Q: The target is the FDX-ACB domain of the phenylalanine--tRNA ligase beta subunit from Anaplasma marginale. Its sequence, perhaps one domain of the full protein, is: HKYQPVKRDFAFVLDQGVQSQALVDVVGCIPGVAEVSVFDFYCGDNIPEGKVSIAVAVVMISKVGTMTESEIKDVSERIIALVAQKLGGELR
The starting binder is an antibody Fv, numbered sequentially along each chain: VH: EVHLQQSGPELVKPGASVKMSCKTSGYTSTNYDMHWMKQSHGKSLEWIGGIMISKGKPTYNQKFKVRATLTVGRSSSTAYMDLRSLTSEDSAVYYCVRDQHRRGYLIQVWGAGTTVTVSS VL: DIVLTQSPGSLTVSLGQRATISCRASESLELFGVNMLHWYQQKPGQSPKLLIYRASNLAFGIPARFNGSGSGTDFALTINPVEADDVATYFCQQALRSPSTFGGGTKLEIK

This is the structural model for those sequences.
Amino acid sequence: HKYQPVKRDFAFVLDQGVQSQALVDVVGCIPGVAEVSVFDFYCGDNIPEGKVSIAVAVVMISKVGTMTESEIKDVSERIIALVAQKLGGELR
Amino acid sequence: EVHLQQSGPELVKPGASVKMSCKTSGYTSTNYDMHWMKQSHGKSLEWIGGIMISKGKPTYNQKFKVRATLTVGRSSSTAYMDLRSLTSEDSAVYYCVRDQHRRGYLIQVWGAGTTVTVSS
Amino acid sequence: DIVLTQSPGSLTVSLGQRATISCRASESLELFGVNMLHWYQQKPGQSPKLLIYRASNLAFGIPARFNGSGSGTDFALTINPVEADDVATYFCQQALRSPSTFGGGTKLEIK
């Protein structure tokens, strides 16, 4: 039986030229991430010109047990850092 | 239930400034946007500006940027708009609007509006 | 700024009939397959209320007799059947580019 997955939502502000698939691909490569899906986006008011906010649902799972709060935090910080590094995205 | 409580009506002379408030009550999260809208009598709405509450930085419609200042008081859950150098064209109802984006829903709450009358 | 043109400016219908309000945008409102157009209802003496977001999604608590349709530059709000409680002015809003902009409004009356 699989261990219970952890689900977390993230929203990133990205250049409109960045495709949502690029966000999914970047996040999906992180160890501990099992699934990534886009479920919403927002643009216009309160978002800088030429940018979009893209929301993703991330399913995290451990191969060795139920994830601890520390492990969830570590994966989350990796997601945020890598999206910033690879795509110039900022957590909303 | 979230409610937005706006400050009362303002009657001012041309050239004056007004500072209006919008207090959030009820259950609140910190992940929402606040917007300010202008509606002149019998007309449509104009977006003045807004703040992503998590970031605290305002953004403005260029039309209003020189005369409007948006701030937040986080401890009081109150957003403010200071509008300066008023003319008769600024007579309107001003609304604060809270947008919260939650898993396929846009949850939107409007204040009742602050009426500003600029009389010469 | 993106210009939204609503038609008609006013509309009178009988109870139980269909009302259709048009909103045309000066440029496409589509981004990533999603149309960034919202519809609002404003009853006399009240603040606006969100009816439809992203062209076709019913806002929370809004009855199913309200329906949004269209894509790109052409959008419609349909009310079927019209009830007495629907007397109001209706606005479309584009949310694609800042500053967001609104249509001029359509006043719905019942004869």
């Amino acid at each position: 039986h699989k261990y219970q997955p952890v689900k977390r939502d993230f929203a990133f502000v990205l250049d409109q030229g960045v495709q949502s698939q690029a966000l999914v691909d970047v996040v999906g490569c992180i160890p501990g991430v099992a699934e990534v899906s886009v479920f919403d986006f927002y643009c216009g008011d309160n978002i800088p010109e030429g940018k979009v906010s893209i929301a993703v649902a991330v399913v995290m799972i451990s191969k060795v047990g139920t994830m601890t709060e520390s492990e969830i935090k570590d994966v989350s910080e990796r997601i945020i850092a890598l999206v910033a590094q690879k795509l110039g995205g900022e957590l909303r | 239930e979230v409610h937005l409580q706006q400050s009362g009506p303002e009657l001012v002379k041309p050239g004056a400034s007004v500072k209006m408030s919008c207090k959030t009550s009820g259950y609140t999260s910190t992940n929402y946007d606040m917007h300010w809208m202008k509606q002149s009598h019998g007309k449509s709405l104009e977006w003045i500006g807004g703040i992503m509450i998590s970031k605290g930085k305002p953004t403005y419609n260029q039309k209003f940027k020189v005369r409007a200042t948006l701030t937040v008081g986080r401890s009081s859950s109150t957003a403010y708009m200071d509008l300066r150098s008023l003319t008769s064209e600024d007579s309107a109802v001003y609304y604060c609007v809270r947008d919260q984006h939650r898993r396929g829903y846009l949850i939107q709450v409007w204040g009742a509006g602050t009426t500003v009358t600029v009389s010469s | 700024d993106i210009v939204l043109t609503q038609s008609p400016g006013s509309l009178t219908v009988s109870l139980g009939q269909r009302a259709t309000i048009s909103c045309r945008a000066s440029e496409s409102l589509e981004l990533f397959g999603v149309n960034m157009l919202h519809w609002y209802q404003q009853k006399p003496g009240q603040s606006p209320k969100l009816l439809i977001y992203r062209a076709s999604n019913l806002a929370f608590g809004i009855p199913a007799r309200f329906n949004g349709s269209g894509s790109g530059t052409d959008f419609a709000l349909t009310i079927n059947p019209v009830e007495a409680d629907d007397v109001a002015t209706y606005f479309c809003q584009q949310a694609l580019r800042s500053p967001s902009t609104f249509g001029g409004g359509t006043k719905l009356e019942i004869k």
What does the target do, and what does the site look like?

A: The parent enzyme attaches phenylalanine to its tRNA. Strands supply much of the site: target Asp9, Phe39 to Tyr42, and Val52, Ile54, Ala55 and Ala57. Loops add Gln16 to Val18, Cys43 to Ile47, and Glu90 to Arg92. Greasy and aromatic patches therefore sit beside acids, with basic Arg92 at one edge. No affinity has been measured here; structures and outcomes alike are computed.

Q: How does the starting antibody sit on it?

A: In the model, heavy-chain Asp33 and Lys55 form salt bridges with target Arg92 and Glu90, while heavy-chain Arg103 pairs with Asp9. The light chain lays Leu31, Phe32, Val34 and Met36 over the Phe41 and Cys43 area, pairs Arg54 with Asp40, and holds Asp45 through Ser98 and Ser100. This is the first working design.

Q: Take light-chain p.Val34Phe/p.Leu96Trp. Val34, in CDR-L1, rests on target Phe41; Leu96, in CDR-L3, only grazes Cys43 and Gly44. What happens?

A: The variant is expected to be a weaker binder, so the working design stays. The model can't place it reliably, which leaves no new contacts to read. Both new side chains are bulkier, and a lack of room is one possible reason.

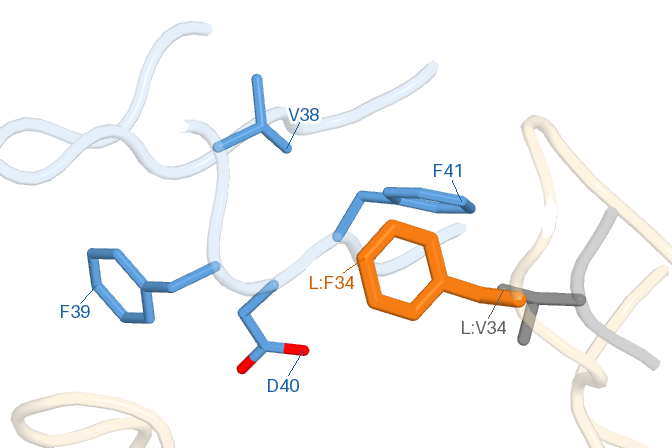
Light-chain p.Val34Phe near target Val38, Phe39, Asp40 and Phe41, with the old side chain gray, the new one orange and target residues blue. The close-ups each come from a single predicted structure, whose polar contacts are dashed; the text follows the consensus of the predictions, so the two can differ.

Q: Next is heavy-chain p.Arg103Tyr with light-chain p.Ser100Arg. Arg103, in CDR-H3, packs against target Asp9 and forms a salt bridge with it. Ser100, in CDR-L3, hydrogen-bonds to Asp45 through both its backbone and its side chain.

A: This variant scores far below the working design in the predictions and is dropped. Its placement on the target is too uncertain to interpret. Tyr carries no positive charge to pair with Asp9, which may contribute, but the two mutations can't be separated.

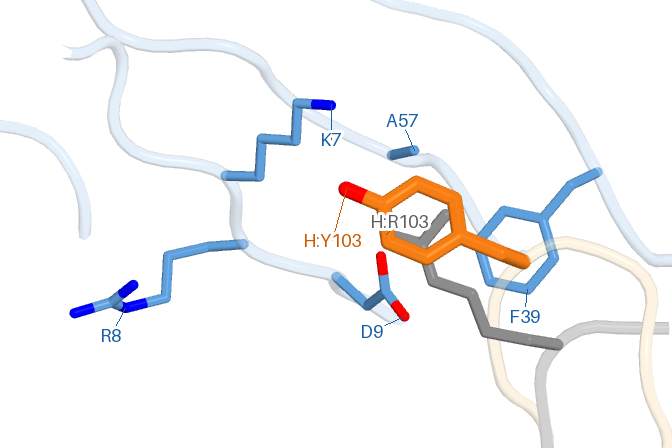
Heavy-chain p.Arg103Tyr beside target Lys7, Arg8, Asp9, Phe39 and Ala57.

Q: Now light-chain p.Phe32Met/p.Leu96Met. Phe32, in CDR-L1, packs on target Phe41 and Val52, while Leu96 still grazes Cys43 and Gly44.

A: Predicted binding is improved, and both mutations carry forward. Met32 makes light contacts spread from Gly17 to Ser20 and across Phe41, Val52 and Ile54; Met96 touches what Leu96 did. Met's flexible, greasy chain may suit this patch, though the contacts don't show which mutation matters.

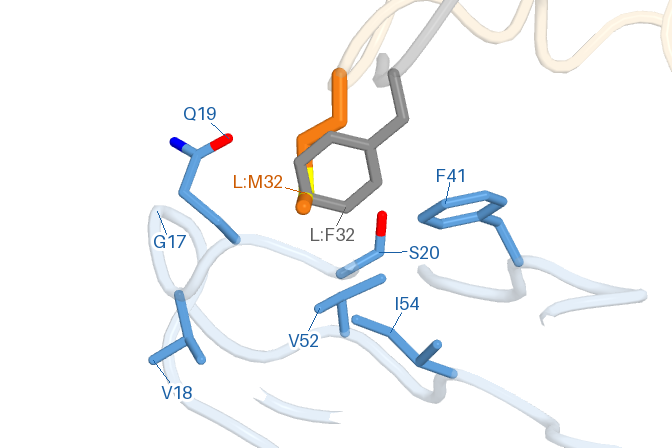
Light-chain p.Phe32Met near target Gly17, Val18, Gln19, Ser20, Phe41, Val52 and Ile54.

Q: On that new working design, consider heavy-chain p.Met52Tyr/p.Gly104Arg. Met52, in CDR-H2, packs on target Arg92; Gly104, in CDR-H3, brushes Phe39.

A: Far weaker binding is predicted, and the working design is unchanged. No trustworthy arrangement emerges for either new residue. Replacing Gly, which has no side chain, with large, charged Arg may crowd the interface, but Met52Tyr could equally be at fault.

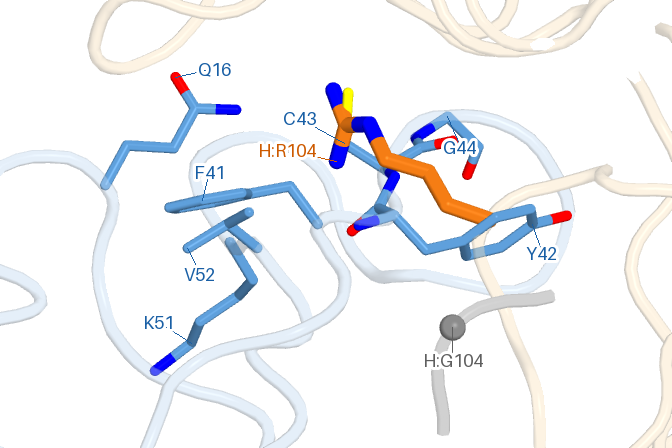
Heavy-chain p.Gly104Arg laid onto the earlier design's pose, with target Gln16, Phe41, Tyr42, Cys43, Gly44, Lys51 and Val52.

Q: What about heavy-chain p.Thr59Lys/p.Arg103Lys? Thr59, in CDR-H2, hydrogen-bonds to target Asn46. Arg103 now packs on Lys7, Phe39 and Ala57 as well as pairing with Asp9, although its charge lies close to that of Lys7.

A: The variant is expected to be a weaker binder and isn't kept. Lys59 gains hydrogen bonds to the backbone of Gly44, Asp45 and Ile47 and packs on Asp45 and Asn46. Lys103, however, merely grazes Asp9. The positive charge survives at 103 but the contacts shrink, a plausible cost that the gains at 59 don't offset.

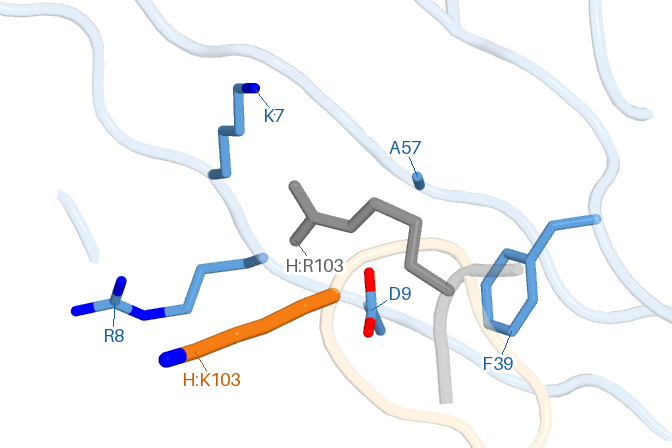
Heavy-chain p.Arg103Lys beside target Lys7, Arg8, Asp9, Phe39 and Ala57.

Q: Then heavy-chain p.Lys55Arg with light-chain p.Ala95Val. Lys55, in CDR-H2, forms a salt bridge with target Glu90 and its side chain hydrogen-bonds to the backbone of Leu91. Ala95, in CDR-L3, skims Cys43 and Gly44.

A: It scores below the working design in the predictions, which therefore stands. Arg55 keeps the bond to Leu91 but loses the salt bridge with Glu90, while Val95 touches the same residues as Ala95. The lost salt bridge is the likeliest visible reason: equal charge doesn't guarantee an equal fit.

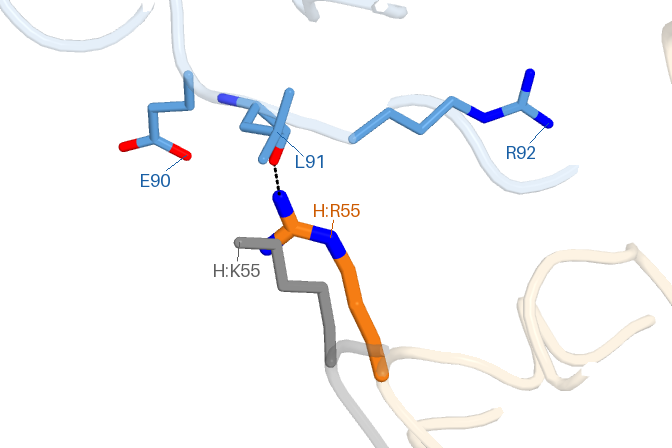
Heavy-chain p.Lys55Arg beside target Glu90, Leu91 and Arg92.

Q: Consider heavy-chain p.Met52His/p.His101Arg. Met52 still packs on target Arg92. His101, in CDR-H3, hydrogen-bonds to Asp40 and packs on Asp40 and Tyr42.

A: Predicted binding is improved, so both mutations join the working design. Arg101 forms a salt bridge with Asp40, though it also sits near the like charge of Arg92. His52 only skims Asn46 and Arg92. Elsewhere Lys55 loses its bonds to Glu90 and Leu91, and Arg103 loses its salt bridge with Asp9. A firm positive charge facing Asp40 may explain the gain.

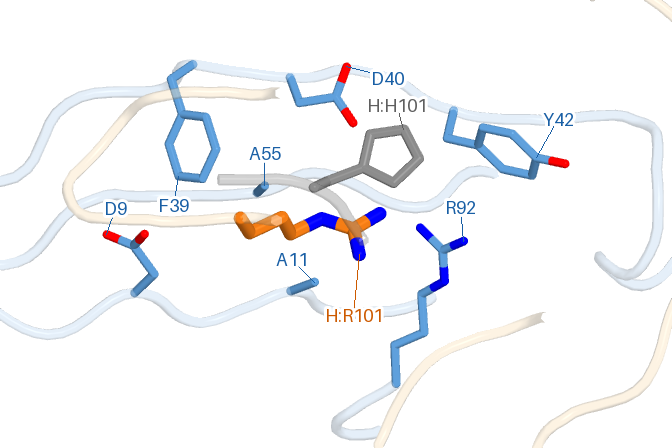
Heavy-chain p.His101Arg with target Asp9, Ala11, Phe39, Asp40, Tyr42, Ala55 and Arg92.

Q: And heavy-chain p.Asn31Tyr with light-chain p.Pro99Lys? Asn31, in CDR-H1, hydrogen-bonds through its side chain to the backbone of target Arg92. Pro99, in CDR-L3, lightly touches Asp45.

A: The variant is expected to be a much weaker binder, and neither mutation is retained. The predicted complex is too unsure to show what replaces the old contacts. Tyr is much larger than Asn and may not fit the same spot, but the effect of Pro99Lys isn't isolated.

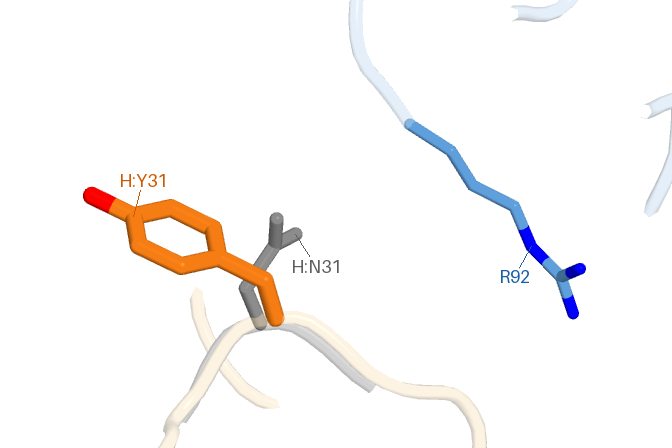
Heavy-chain p.Asn31Tyr laid onto the earlier design's pose, with target Arg92.

Q: Now heavy-chain p.Asp33Gly with light-chain p.Ser100His. Asp33, in CDR-H1, forms a salt bridge with target Arg92 and also packs on and hydrogen-bonds to Asn46. Ser100 still holds Asp45 by backbone and side chain.

A: Predicted binding is greatly reduced; the working design doesn't change. The model settles on no dependable pose. Gly has no side chain with which to answer Arg92's charge, a likely part of the loss, though Ser100 changed too.

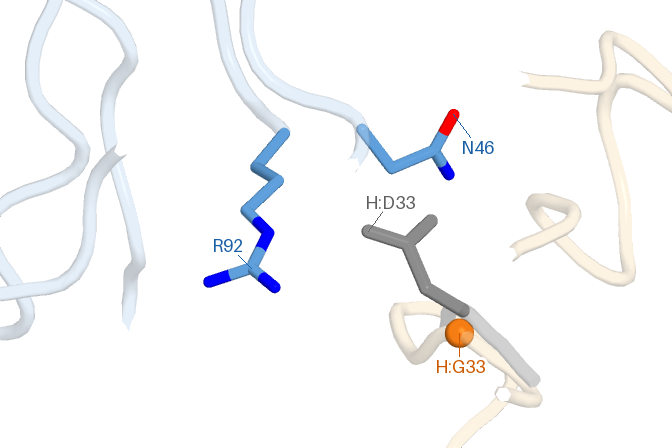
Heavy-chain p.Asp33Gly laid onto the earlier design's pose, with target Asn46 and Arg92.

Q: Try heavy-chain p.Leu106Phe with light-chain p.Ser100Gln. Leu106, in CDR-H3, has no steady contact with the target, while Ser100 keeps its bonds to Asp45.

A: It scores far below the working design in the predictions and goes no further. Again the pose can't be trusted, so the contacts don't settle the cause. Gln is bulkier than Ser and may disturb the pairing with Asp45, but Leu106Phe can't be ruled out.

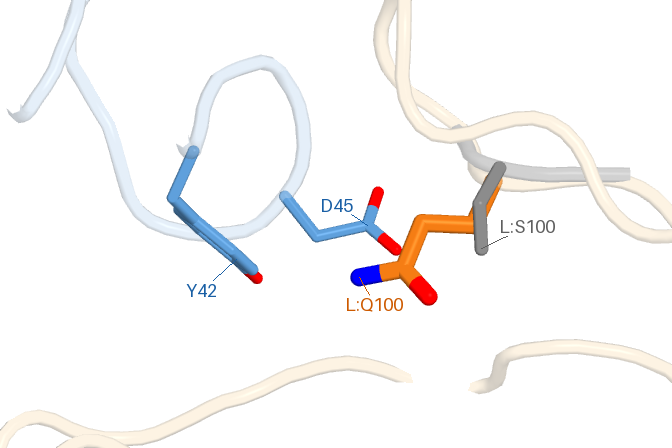
Light-chain p.Ser100Gln laid onto the earlier design's pose, with target Tyr42 and Asp45.

Q: Next, heavy-chain p.His52Met/p.Arg103Asp. His52 grazes target Asn46 and Arg92. Arg103, its salt bridge already gone, is left with its charge close to Lys7.

A: The variant is expected to be a stronger binder and becomes the working design. Met52 packs on Arg92 again, and Asp103 hydrogen-bonds to Asp9 through its backbone. Lys55 recovers its bonds to Glu90 and Leu91, while Asp33 loses its contacts with Asn46. Removing a positive charge from beside Lys7 is a plausible benefit, but Met52 may share the credit.

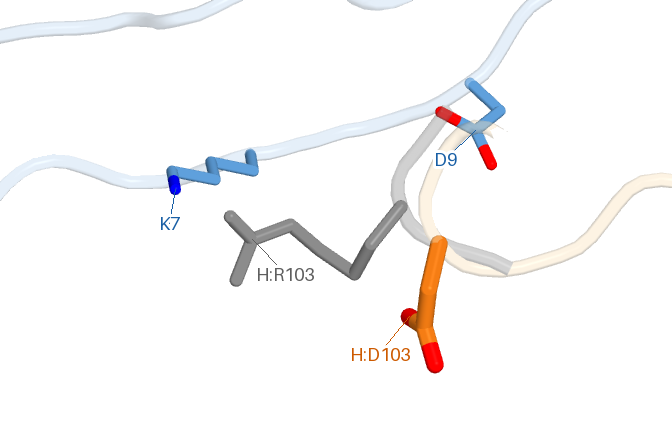
Heavy-chain p.Arg103Asp beside target Lys7 and Asp9.

Q: What of heavy-chain p.Lys55Tyr with light-chain p.Met36Arg? Lys55 holds target Glu90 and the Leu91 backbone and packs on Arg92. Met36, in CDR-L1, packs on Phe41, Tyr42 and Cys43.

A: Much weaker binding is predicted, and both mutations are discarded. Neither new residue can be placed with confidence. Tyr can't supply the charge that pairs with Glu90, and that may account for some of the drop; Met36Arg may account for the rest.

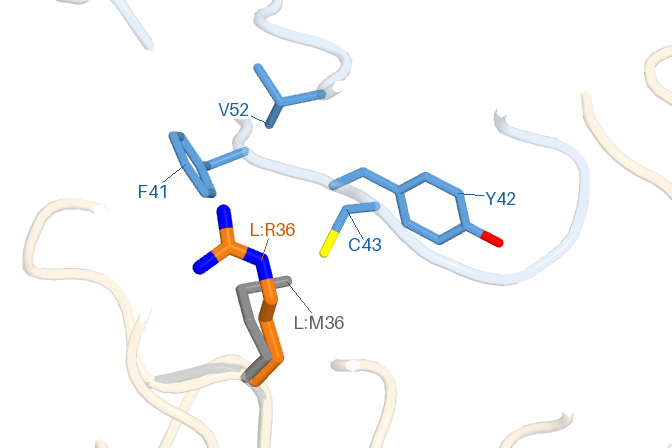
Light-chain p.Met36Arg laid onto the earlier design's pose, with target Phe41, Tyr42, Cys43 and Val52.

Q: Then light-chain p.Arg97Gly/p.Ser100Tyr. Arg97, in CDR-L3, just reaches target Gly44, and Ser100 is bonded to Asp45 as before.

A: Predicted binding is sharply reduced, leaving the working design in place. The new contacts remain unknown, since the model is unsure of the complex. Tyr's bulk where small Ser sat close to Asp45 is a reasonable suspect, though not an isolated one.

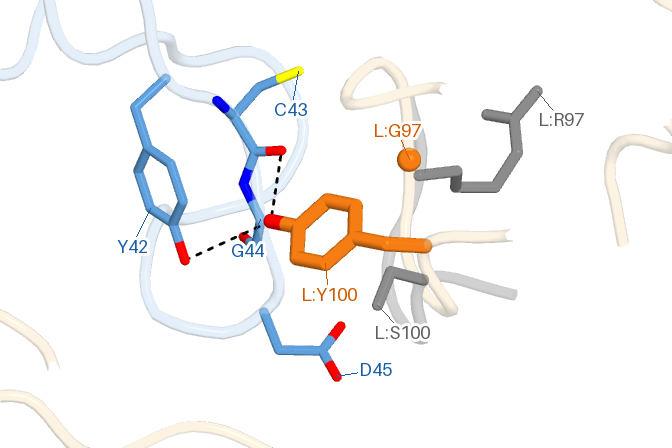
Light-chain p.Ser100Tyr and p.Arg97Gly near target Tyr42, Cys43, Gly44 and Asp45.

Q: Now heavy-chain p.Tyr105Gln with light-chain p.Met36Phe. Tyr105, in CDR-H3, brushes target Phe39; Met36 packs on Phe41, Tyr42 and Cys43.

A: The variant scores above the working design in the predictions and replaces it. Gln105 still brushes Phe39, and Phe36 packs on the same three residues as Met36. An aromatic ring may suit a patch containing Phe41 and Tyr42, but the contacts barely change and don't really explain the gain.

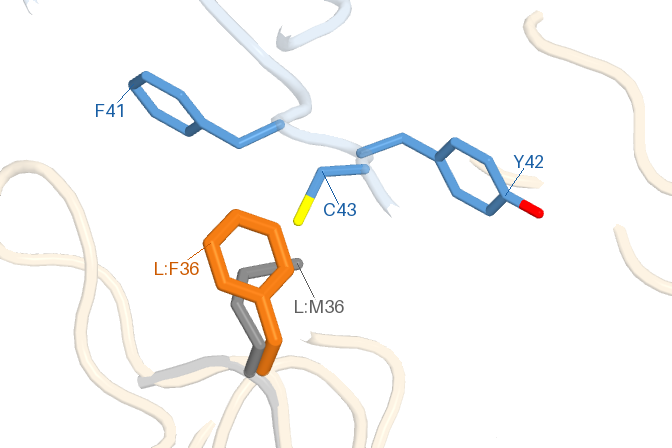
Light-chain p.Met36Phe against target Phe41, Tyr42 and Cys43.

Q: Consider heavy-chain p.Lys55Ser with light-chain p.Phe36Lys. Lys55 keeps its grip on target Glu90, Leu91 and Arg92, and Phe36 packs on Phe41, Tyr42 and Cys43.

A: This is expected to be a far weaker binder, so neither mutation is carried forward. Ser55 only grazes Glu90. Lys36 forms a salt bridge with Asp40 and its side chain hydrogen-bonds to the backbone of Phe41, but heavy-chain Arg101 loses its own salt bridge with Asp40. Short, uncharged Ser can't replace Lys55's salt bridge, a likely part of the cost.

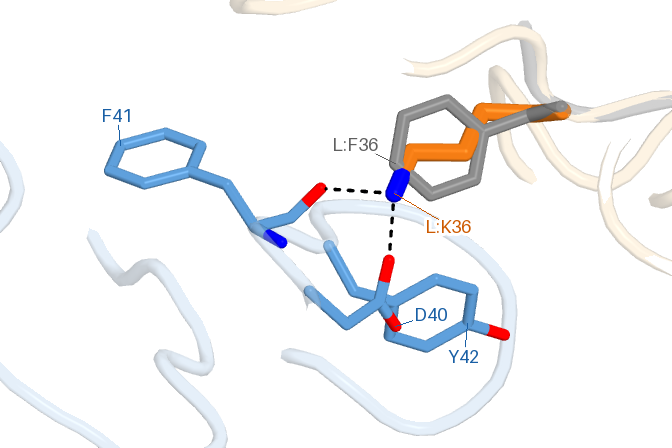
Light-chain p.Phe36Lys with the old binder laid onto the new pose, beside target Asp40, Phe41 and Tyr42.

Q: Which design stands as the overall best?

A: The one carrying heavy-chain p.His101Arg/p.Arg103Asp/p.Tyr105Gln and light-chain p.Phe32Met/p.Met36Phe/p.Leu96Met, with heavy-chain Met52 restored. It is predicted to bind far better than the start, and its modelled interface is confident. Its sequence is: VH: EVHLQQSGPELVKPGASVKMSCKTSGYTSTNYDMHWMKQSHGKSLEWIGGIMISKGKPTYNQKFKVRATLTVGRSSSTAYMDLRSLTSEDSAVYYCVRDQRRDGQLIQVWGAGTTVTVSS VL: DIVLTQSPGSLTVSLGQRATISCRASESLELMGVNFLHWYQQKPGQSPKLLIYRASNLAFGIPARFNGSGSGTDFALTINPVEADDVATYFCQQAMRSPSTFGGGTKLEIK

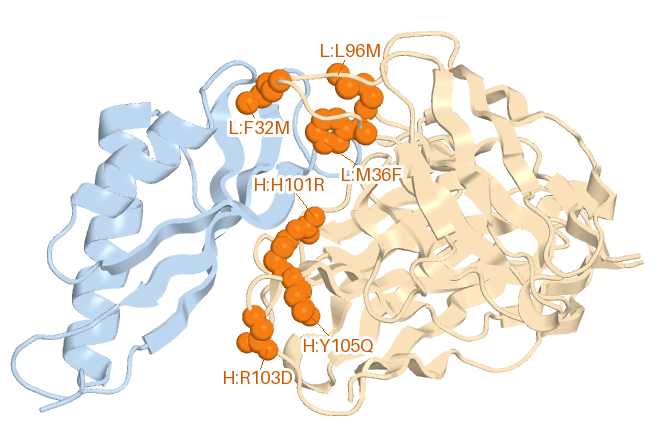
The whole final complex, with the target pale blue, the binder pale orange and the side chains that differ from the start shown as orange spheres.

Q: So what does this target want from a binder?

A: The predictions favor matching charge at the rim and greasy packing in the middle. On the heavy chain, keep Lys55 for target Glu90 and Leu91: Arg, Tyr and Ser all fare worse there, each alongside another mutation. Asp33 suits Arg92, and a basic residue at 101 suits Asp40. Position 103 depends on context: Arg serves while it pairs with Asp9, but Asp appears in the better design once that pairing is gone and Lys7 is the close neighbor. Position 52 stays unresolved.

On the light chain, favor greasy residues at 32 and 36, with Met and Phe in the final design. Avoid Arg or Lys at 36, with the caution that Lys55 was changed both times. Keep small Ser100 beside Asp45; Arg, His, Gln and Tyr all come with large predicted losses, though never as lone mutations. Be wary of added bulk at 34 and 96, where the paired Phe and Trp do worse, and at heavy-chain Gly104.